Engineer: The target is a HEPN domain-containing protein: MIKIEIAEHINQYEYNEKVIEWCQSSEFPYYDWVIIITFYSALHKIDCCLHQIGLTDRDITSFRNEAKYGHQARNYEVMLNFKEIKQDYITLYTECRKLRYDQYKLNDISKEDLESFINIWYNKIKPFSLSKRSNSSKEIKRRRYKRKI

The starting minibinder is: MTLEELREEAKRKARELVKDSLTEEEIKYVLGVIDLQYNVLADPDSVTEKAGQENFAQIILDGLQAFMARVRARRNQ

Backbone model:
């Protein structure tokens, strides 16, 4: 099992944000691509938070019902653990997923669509931080025990 | 071609397209956009078919050509 450290996630979302800023200032023409990059910045932020409450890389990308892993497993953990921002994250994921089906085309995503994506949903995720780790750790232990059994 | 081979080919072509017009820092960000998009294709939840993955490099280059046309037009103003 490959372990991704919190520092690596921080480095990645900071890098993604620099790329986003360059794309906006340079008028890079693929706004749908910038939206996708923005979603993955949020994903790395979320993974940092999930690691801080004790979830491993496997816990983040696996779902105990065996049929789900990857994004679906992460979405489940966000819905359980981060109720304040769960709707915003799931909306980011859903809107990004719609764009991924058309990413092989030049599309008609406007600069305003990108700005709305950032201002409405991403900017709520960006400042999110944990305040009470110990309670979350107890809940994580209970869930991991159930997964193993 | 593997996905990694497609990524490196796209980065090589993009660099050749922009090298005479962009600074090394700007080239770094162009290559960064390409890397991040290929990371999406490597995502286990990706729905992009192999044929779509091979067309992806050309889609990137077409967009960069349009972008570079804009950059050159602004410099001639």
């Amino acid at each position: 099992m490959i372990k991704i450290e919190i520092a690596e996630h921080i480095n990645q979302y900071e890098y993604n944000e620099k790329v986003i800023e360059w794309c906006q200032s340079s008028e890079f023409p693929y706004y749908d691509w910038v939206i996708i990059i923005t979603f993955y910045s949020a994903l790395h932020k979320i993974d940092c938070c999930l690691h801080q409450i004790g979830l491993t890389d496997r816990d983040i990308t696996s779902f105990r019902n065996e049929a789900k892993y990857g994004h679906q497993a992460r979405n489940y953990e966000v819905m359980l653990n981060f109720k304040e921002i769960k709707q915003d994250y799931i909306t980011l994921y859903t809107e990004c997923r719609k764009l991924r089906y058309d990413q092989y085309k030049l599309n008609d995503i406007s600069k305003e669509d990108l700005e709305s994506f950032i201002n409405i949903w991403y900017n709520k995720i960006k400042p999110f931080s944990l305040s009470k780790r110990s309670n979350s750790s107890k809940e994580i232990k209970r869930r991991r025990y159930k997964r193993k059994i | 071609m593997t996905l990694e081979e497609l990524r490196e080919e796209a980065k090589r072509k993009a660099r050749e397209l922009v090298k005479d017009s962009l600074t090394e820092e700007e080239i770094k960000y162009v290559l960064g956009v390409i890397d991040l998009q290929y990371n999406v294709l490597a995502d286990p939840d990706s729905v992009t078919e192999k044929a779509g993955q091979e067309n992806f490099a050309q889609i990137i280059l077409d967009g960069l050509q349009a972008f570079m046309a804009r950059v050159r037009a602004r410099r001639n103003q």

Analyst: All structures and outcomes here are computed from modelled interfaces, not measured.

Engineer: The first step pairs Leu36→Glu with Asp45→Tyr in the binder. Leu36, on helix 2, rests against target Asn16 and Ile37; Asp45, in a loop, touches target His71. Keep or drop?

Analyst: Drop it; predicted binding suffers. No reliable pose emerges. Burying a charge beside target Ile37 could be costly, but either change may be responsible.

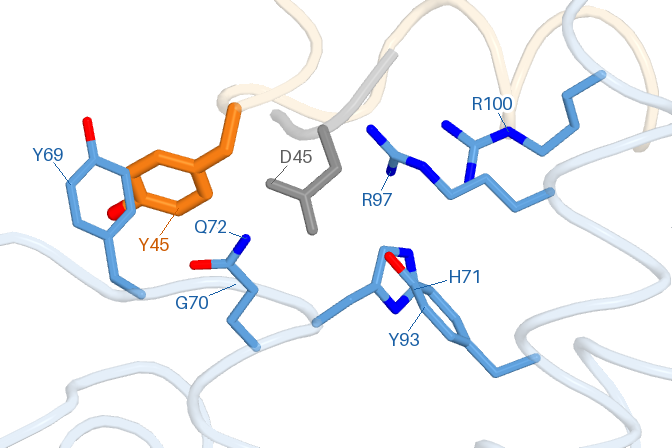
Asp45→Tyr is overlaid on the earlier pose near target His71 and Gln72, with the old side chain gray, the new orange and target residues blue. These views use one predicted model apiece and draw its polar contacts as dashes; the discussion ignores those that don't recur across predictions.

Engineer: Binder Arg74, on helix 3, forms a salt bridge with target Glu27. Characterise the outcome of Arg74→Ile.

Analyst: Impaired binding is predicted, and the pose becomes uncertain. Isoleucine cannot pair with a carboxylate, so the lost bridge is the likely cause.

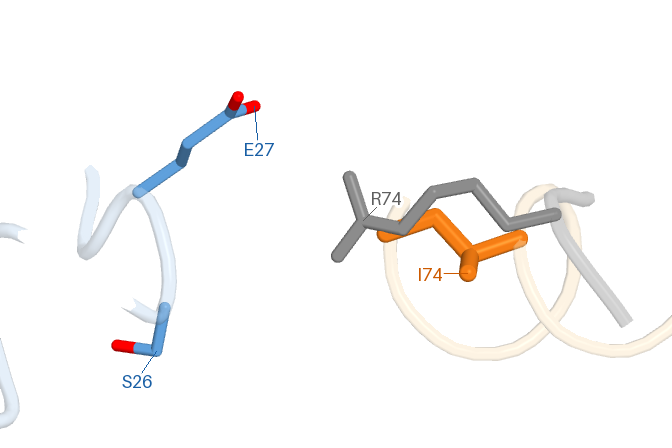
Arg74→Ile is overlaid on the earlier pose beside target Ser26 and Glu27.

Engineer: Binder Val30 touches target Trp22, while Phe67 lies against target Trp22, Ser26, Phe28 and Pro29. What happens with Val30→Ile and Phe67→Trp?

Analyst: Predicted binding improves greatly, making this the running best. Ile30 reaches target Phe28 as well as Trp22. Trp67 hydrogen-bonds to the target's Glu27 backbone, a contact binder Arg70 gives up. Larger side chains probably fill this aromatic patch better, though the credit cannot be divided.

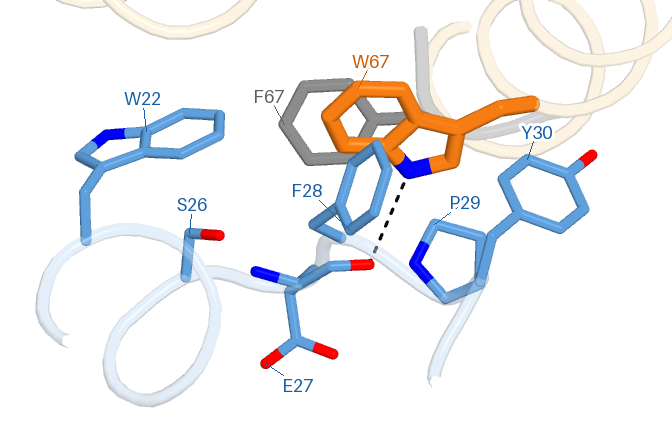
Phe67→Trp is shown with target Trp22, Glu27, Phe28 and Pro29.

Engineer: Binder Leu36 now contacts target Tyr15, Asn16, Val19 and Ile37, and binder Gln37 hydrogen-bonds to the backbone of target Trp33. Do Leu36→Pro and Gln37→Met compromise binding relative to the running best?

Analyst: Yes, severely in the prediction, with no dependable pose. Proline may distort helix 2, and methionine cannot replace glutamine's hydrogen bond.

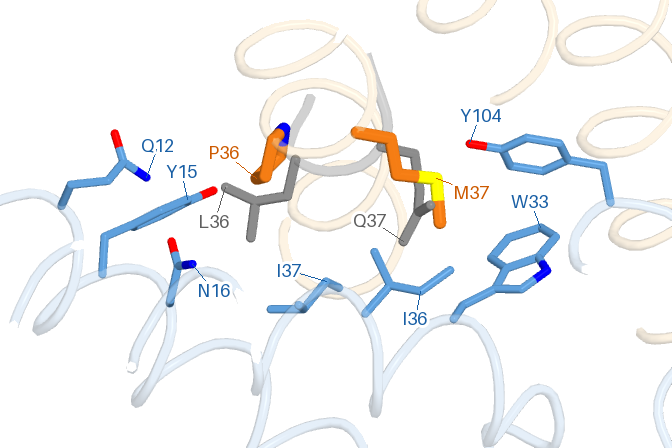
Leu36→Pro and Gln37→Met are overlaid on the earlier pose near target Asn16, Trp33 and Ile37.

Engineer: In the binder's loop, Asp43 hydrogen-bonds to target Tyr40 and His71 and pairs with Arg100. Asp45 meets target Gly70 and His71. Would you keep Asp43→Asn with Asp45→Asn?

Analyst: Drop them; predicted binding suffers badly, and the binder finds no convincing placement. Asparagine preserves shape but removes charge, suggesting that this arginine-bearing surface prefers an acidic loop. Which aspartate matters more is unresolved.

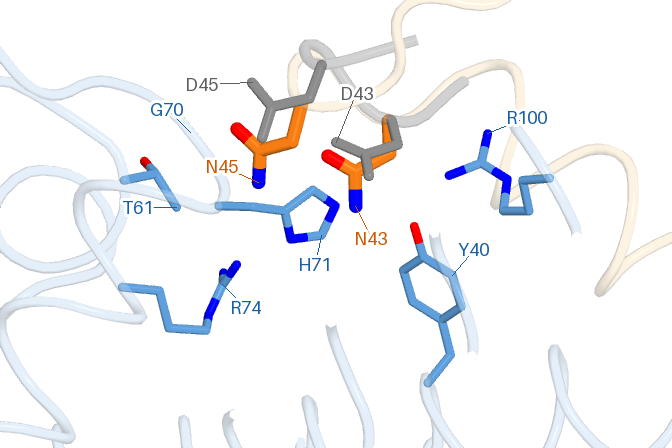
Asp43→Asn and Asp45→Asn appear near target Tyr40, His71 and Arg100.

Engineer: Binder Val33, on helix 2, sits against target Trp33 and Ile37. How would you characterise Val33→Leu?

Analyst: Improved binding is predicted, so it carries forward. Leucine keeps both contacts and adds target Val19, probably reaching deeper into the hydrophobic groove. Nearby, binder Glu26 gains a hydrogen bond to target Trp22, while binder Leu36 loses touch with target Tyr15, Asn16 and Val19.

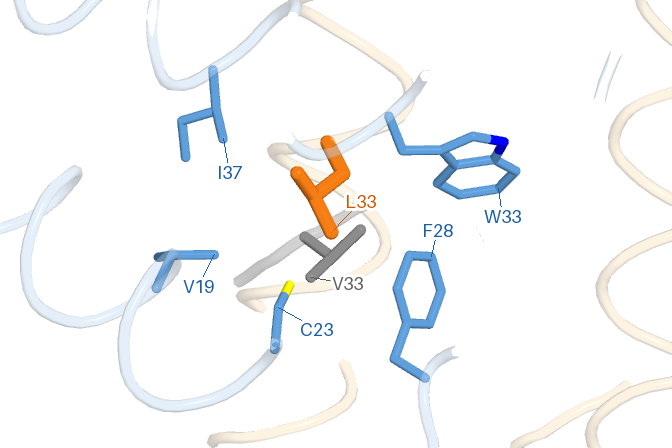
Val33→Leu is shown among target Val19, Trp33 and Ile37.

Engineer: That leaves binder Leu36 against target Ile37 and Tyr40. What happens if we go with Leu36→Tyr?

Analyst: Modelled binding improves, and this becomes the running best. Tyrosine retains that packing and hydrogen-bonds to target Gln12 and Asn16. A ring with a polar tip seems suited to a hydrophobic site with a polar rim.

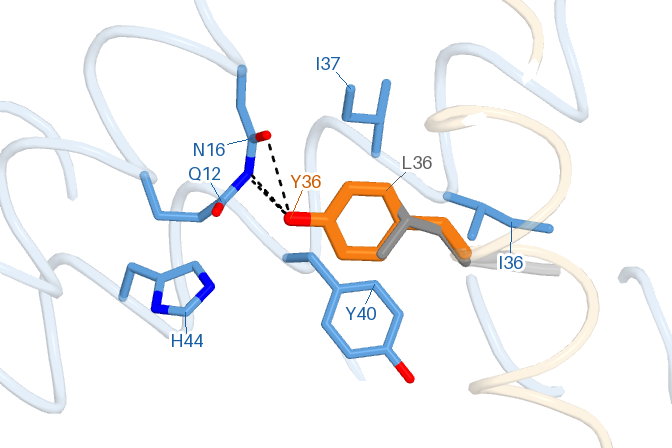
Leu36→Tyr is shown with target Gln12, Asn16, Ile37 and Tyr40.

Engineer: Binder Thr48, in the loop, touches target Tyr104. Does Thr48→Tyr compromise binding?

Analyst: No, it roughly matches the running best in the prediction, so threonine stays. The ring lies against target Arg100 and Gln103 instead, apparently an even trade.

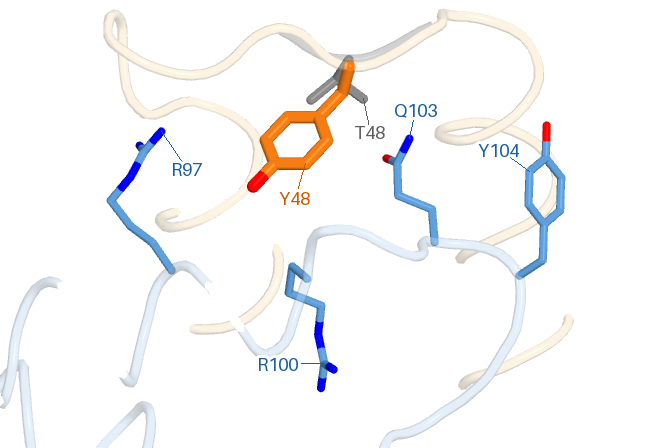
Thr48→Tyr is shown near target Arg100, Gln103 and Tyr104.

Engineer: Binder Tyr36 bonds to target Gln12 and Asn16, and binder Asp45 now hydrogen-bonds to target Gln72. Keep or drop Tyr36→Ile with Asp45→Lys?

Analyst: Drop them; predicted binding falls sharply. Ile36 packs against target Ile36, Ile37 and Tyr40 but loses both hydrogen bonds. Lys45 leaves target Gln72 for Tyr101 and brings positive charge toward a basic region. Either could explain the decline.

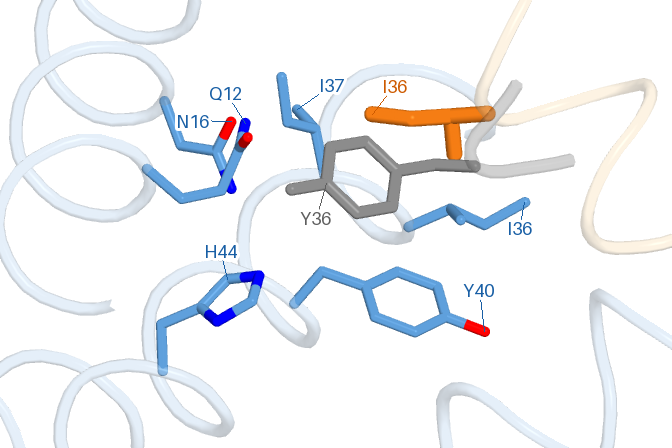
Tyr36→Ile is shown with target Gln12, Asn16, Ile37 and Tyr40.

Engineer: Characterise Asp45→Asn with Arg70→Phe. Binder Asp45 bonds to target Gln72, while Arg70, on helix 3, only grazes target Pro29 and Tyr30.

Analyst: Heavily impaired binding is predicted, and the binder shifts position. Asn45 still touches target Gln72 without the hydrogen bond, though its backbone bonds to target Arg97 and Tyr101. Phe70 finds no lasting partner. Lost negative charge is again a suspect, but Asp45 has not been changed alone.

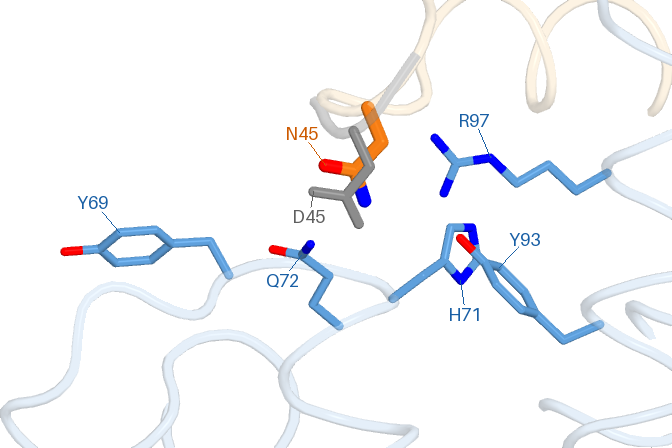
Asp45→Asn is shown near target Gln72 and Arg97.

Engineer: Binder Val40, on helix 2, nestles against target Ile36, Tyr40 and Arg100, and its backbone bonds to Arg97. What happens with Val40→Phe?

Analyst: Nothing really; predicted binding is roughly unchanged, and valine stays. The ring reaches target Phe39, His71, Tyr93 and Cys96, among others. The contacts don't explain why this brings no benefit.

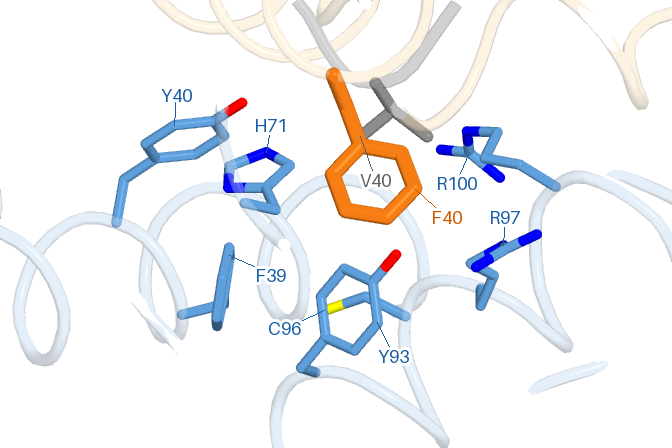
Val40→Phe is shown among target Phe39, Tyr40, Tyr93, Cys96 and Arg100.

Engineer: Binder Lys28, on helix 2, brushes target Tyr15. Does Lys28→Tyr compromise binding?

Analyst: No, the prediction is about level, and lysine remains. Tyr28 leans on target Tyr15 and bonds to it through the backbone, while binder Ile34 loses target Trp33. This peripheral position may matter little.

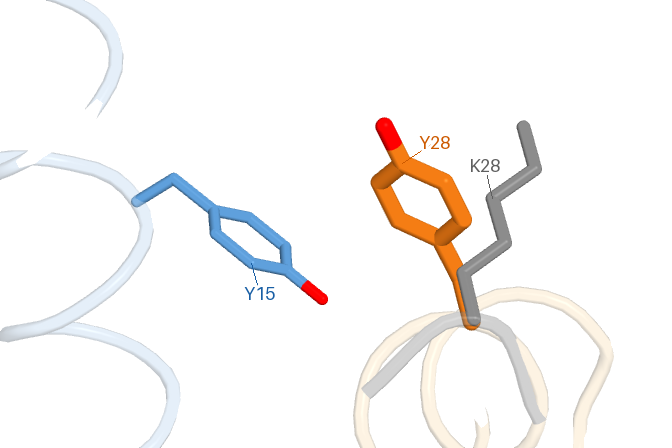
Lys28→Tyr is shown beside target Tyr15.

Engineer: Would you keep Lys28→Arg with Leu33→Asn? Binder Lys28 skims target Tyr15; Leu33 now contacts target Val19, Cys23, Phe28, Trp33 and Ile37.

Analyst: Drop them; predicted binding suffers greatly. Arg28 remains marginal, while Asn33 retains only target Trp33. A polar amide in the hydrophobic groove is the likelier cause, though the pair isn't separated.

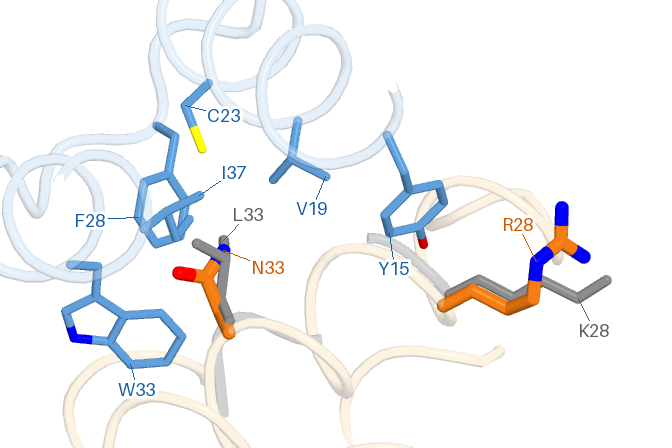
Lys28→Arg and Leu33→Asn are shown with target Tyr15, Val19, Trp33 and Ile37.

Engineer: On binder helix 3, Phe56 rests on target Arg100, and Ala66 scarcely meets target Tyr30. Characterise Phe56→Met with Ala66→Ser.

Analyst: Essentially unchanged binding is predicted, and neither carries forward. Met56 only grazes target Arg100 and Gln103, and Ser66 stays marginal. The ring's contact seems dispensable.

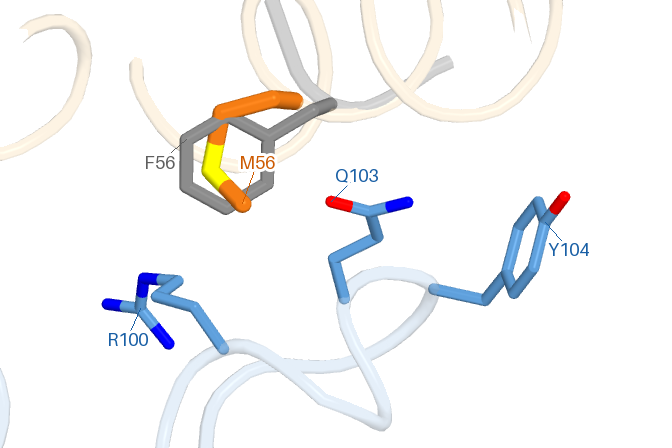
Phe56→Met is shown near target Arg100, Gln103 and Tyr104.

Engineer: Binder Leu33 fills the groove around target Val19, Cys23, Phe28, Trp33 and Ile37. What happens with Leu33→Ile?

Analyst: Predicted binding gets weaker, so leucine stays. Isoleucine keeps only target Val19 and Trp33. Like valine, it branches close to the backbone, which suggests that shape matters here as well as hydrophobicity.

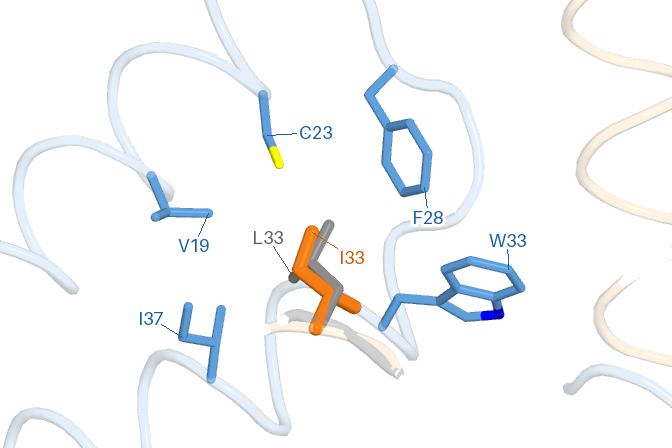
Leu33→Ile is shown with target Val19, Cys23, Phe28, Trp33 and Ile37.

Engineer: Binder Gln53, on helix 3, lightly touches target Tyr104. Does Gln53→Ala compromise binding?

Analyst: No, predicted binding about matches the running best, which stands. Alanine merely brushes target Gln103, so the glutamine probably contributes little.

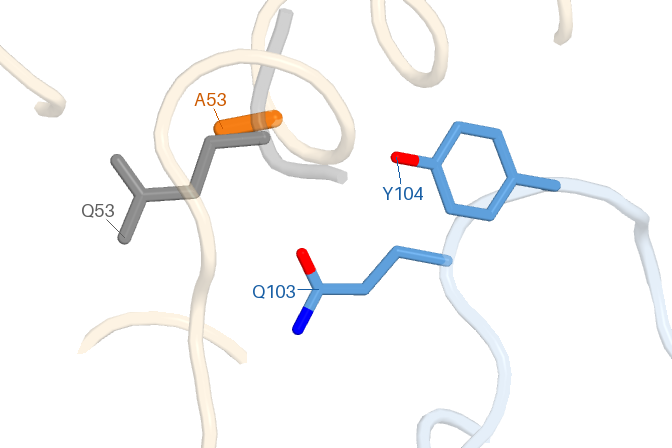
Gln53→Ala is shown near target Gln103 and Tyr104.

Engineer: Which design is best overall?

Analyst: The one carrying Val30→Ile, Phe67→Trp, Val33→Leu and Leu36→Tyr. It has a confidently modelled interface and far better predicted binding than the start: MTLEELREEAKRKARELVKDSLTEEEIKYILGLIDYQYNVLADPDSVTEKAGQENFAQIILDGLQAWMARVRARRNQ

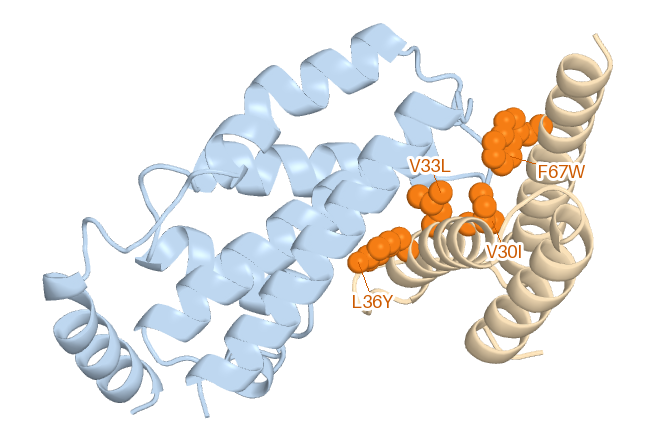
The final complex shows the target in pale blue, the binder in pale orange and the changed side chains as orange spheres.

Engineer: What does this target want from a binder?

Analyst: The predictions favor well-fitted hydrophobic packing bordered by polar partners. Binder Leu33 suits the groove around target Val19, Trp33 and Ile37. Ile30 and Trp67, as a pair, cover target Trp22, Phe28 and Pro29. Tyr36 combines packing with hydrogen bonds to target Gln12 and Asn16.

They also favor binder Arg74 opposite target Glu27 and, on evidence from paired changes, aspartates at binder positions 43 and 45, near target Arg97 and Gln72. They argue against shorter, beta-branched or probably polar side chains at binder position 33 and, less certainly, against glutamate or proline at 36 or removing the loop's negative charge. Added aromatic rings at binder positions 28, 40 and 48 make new contacts without a predicted gain.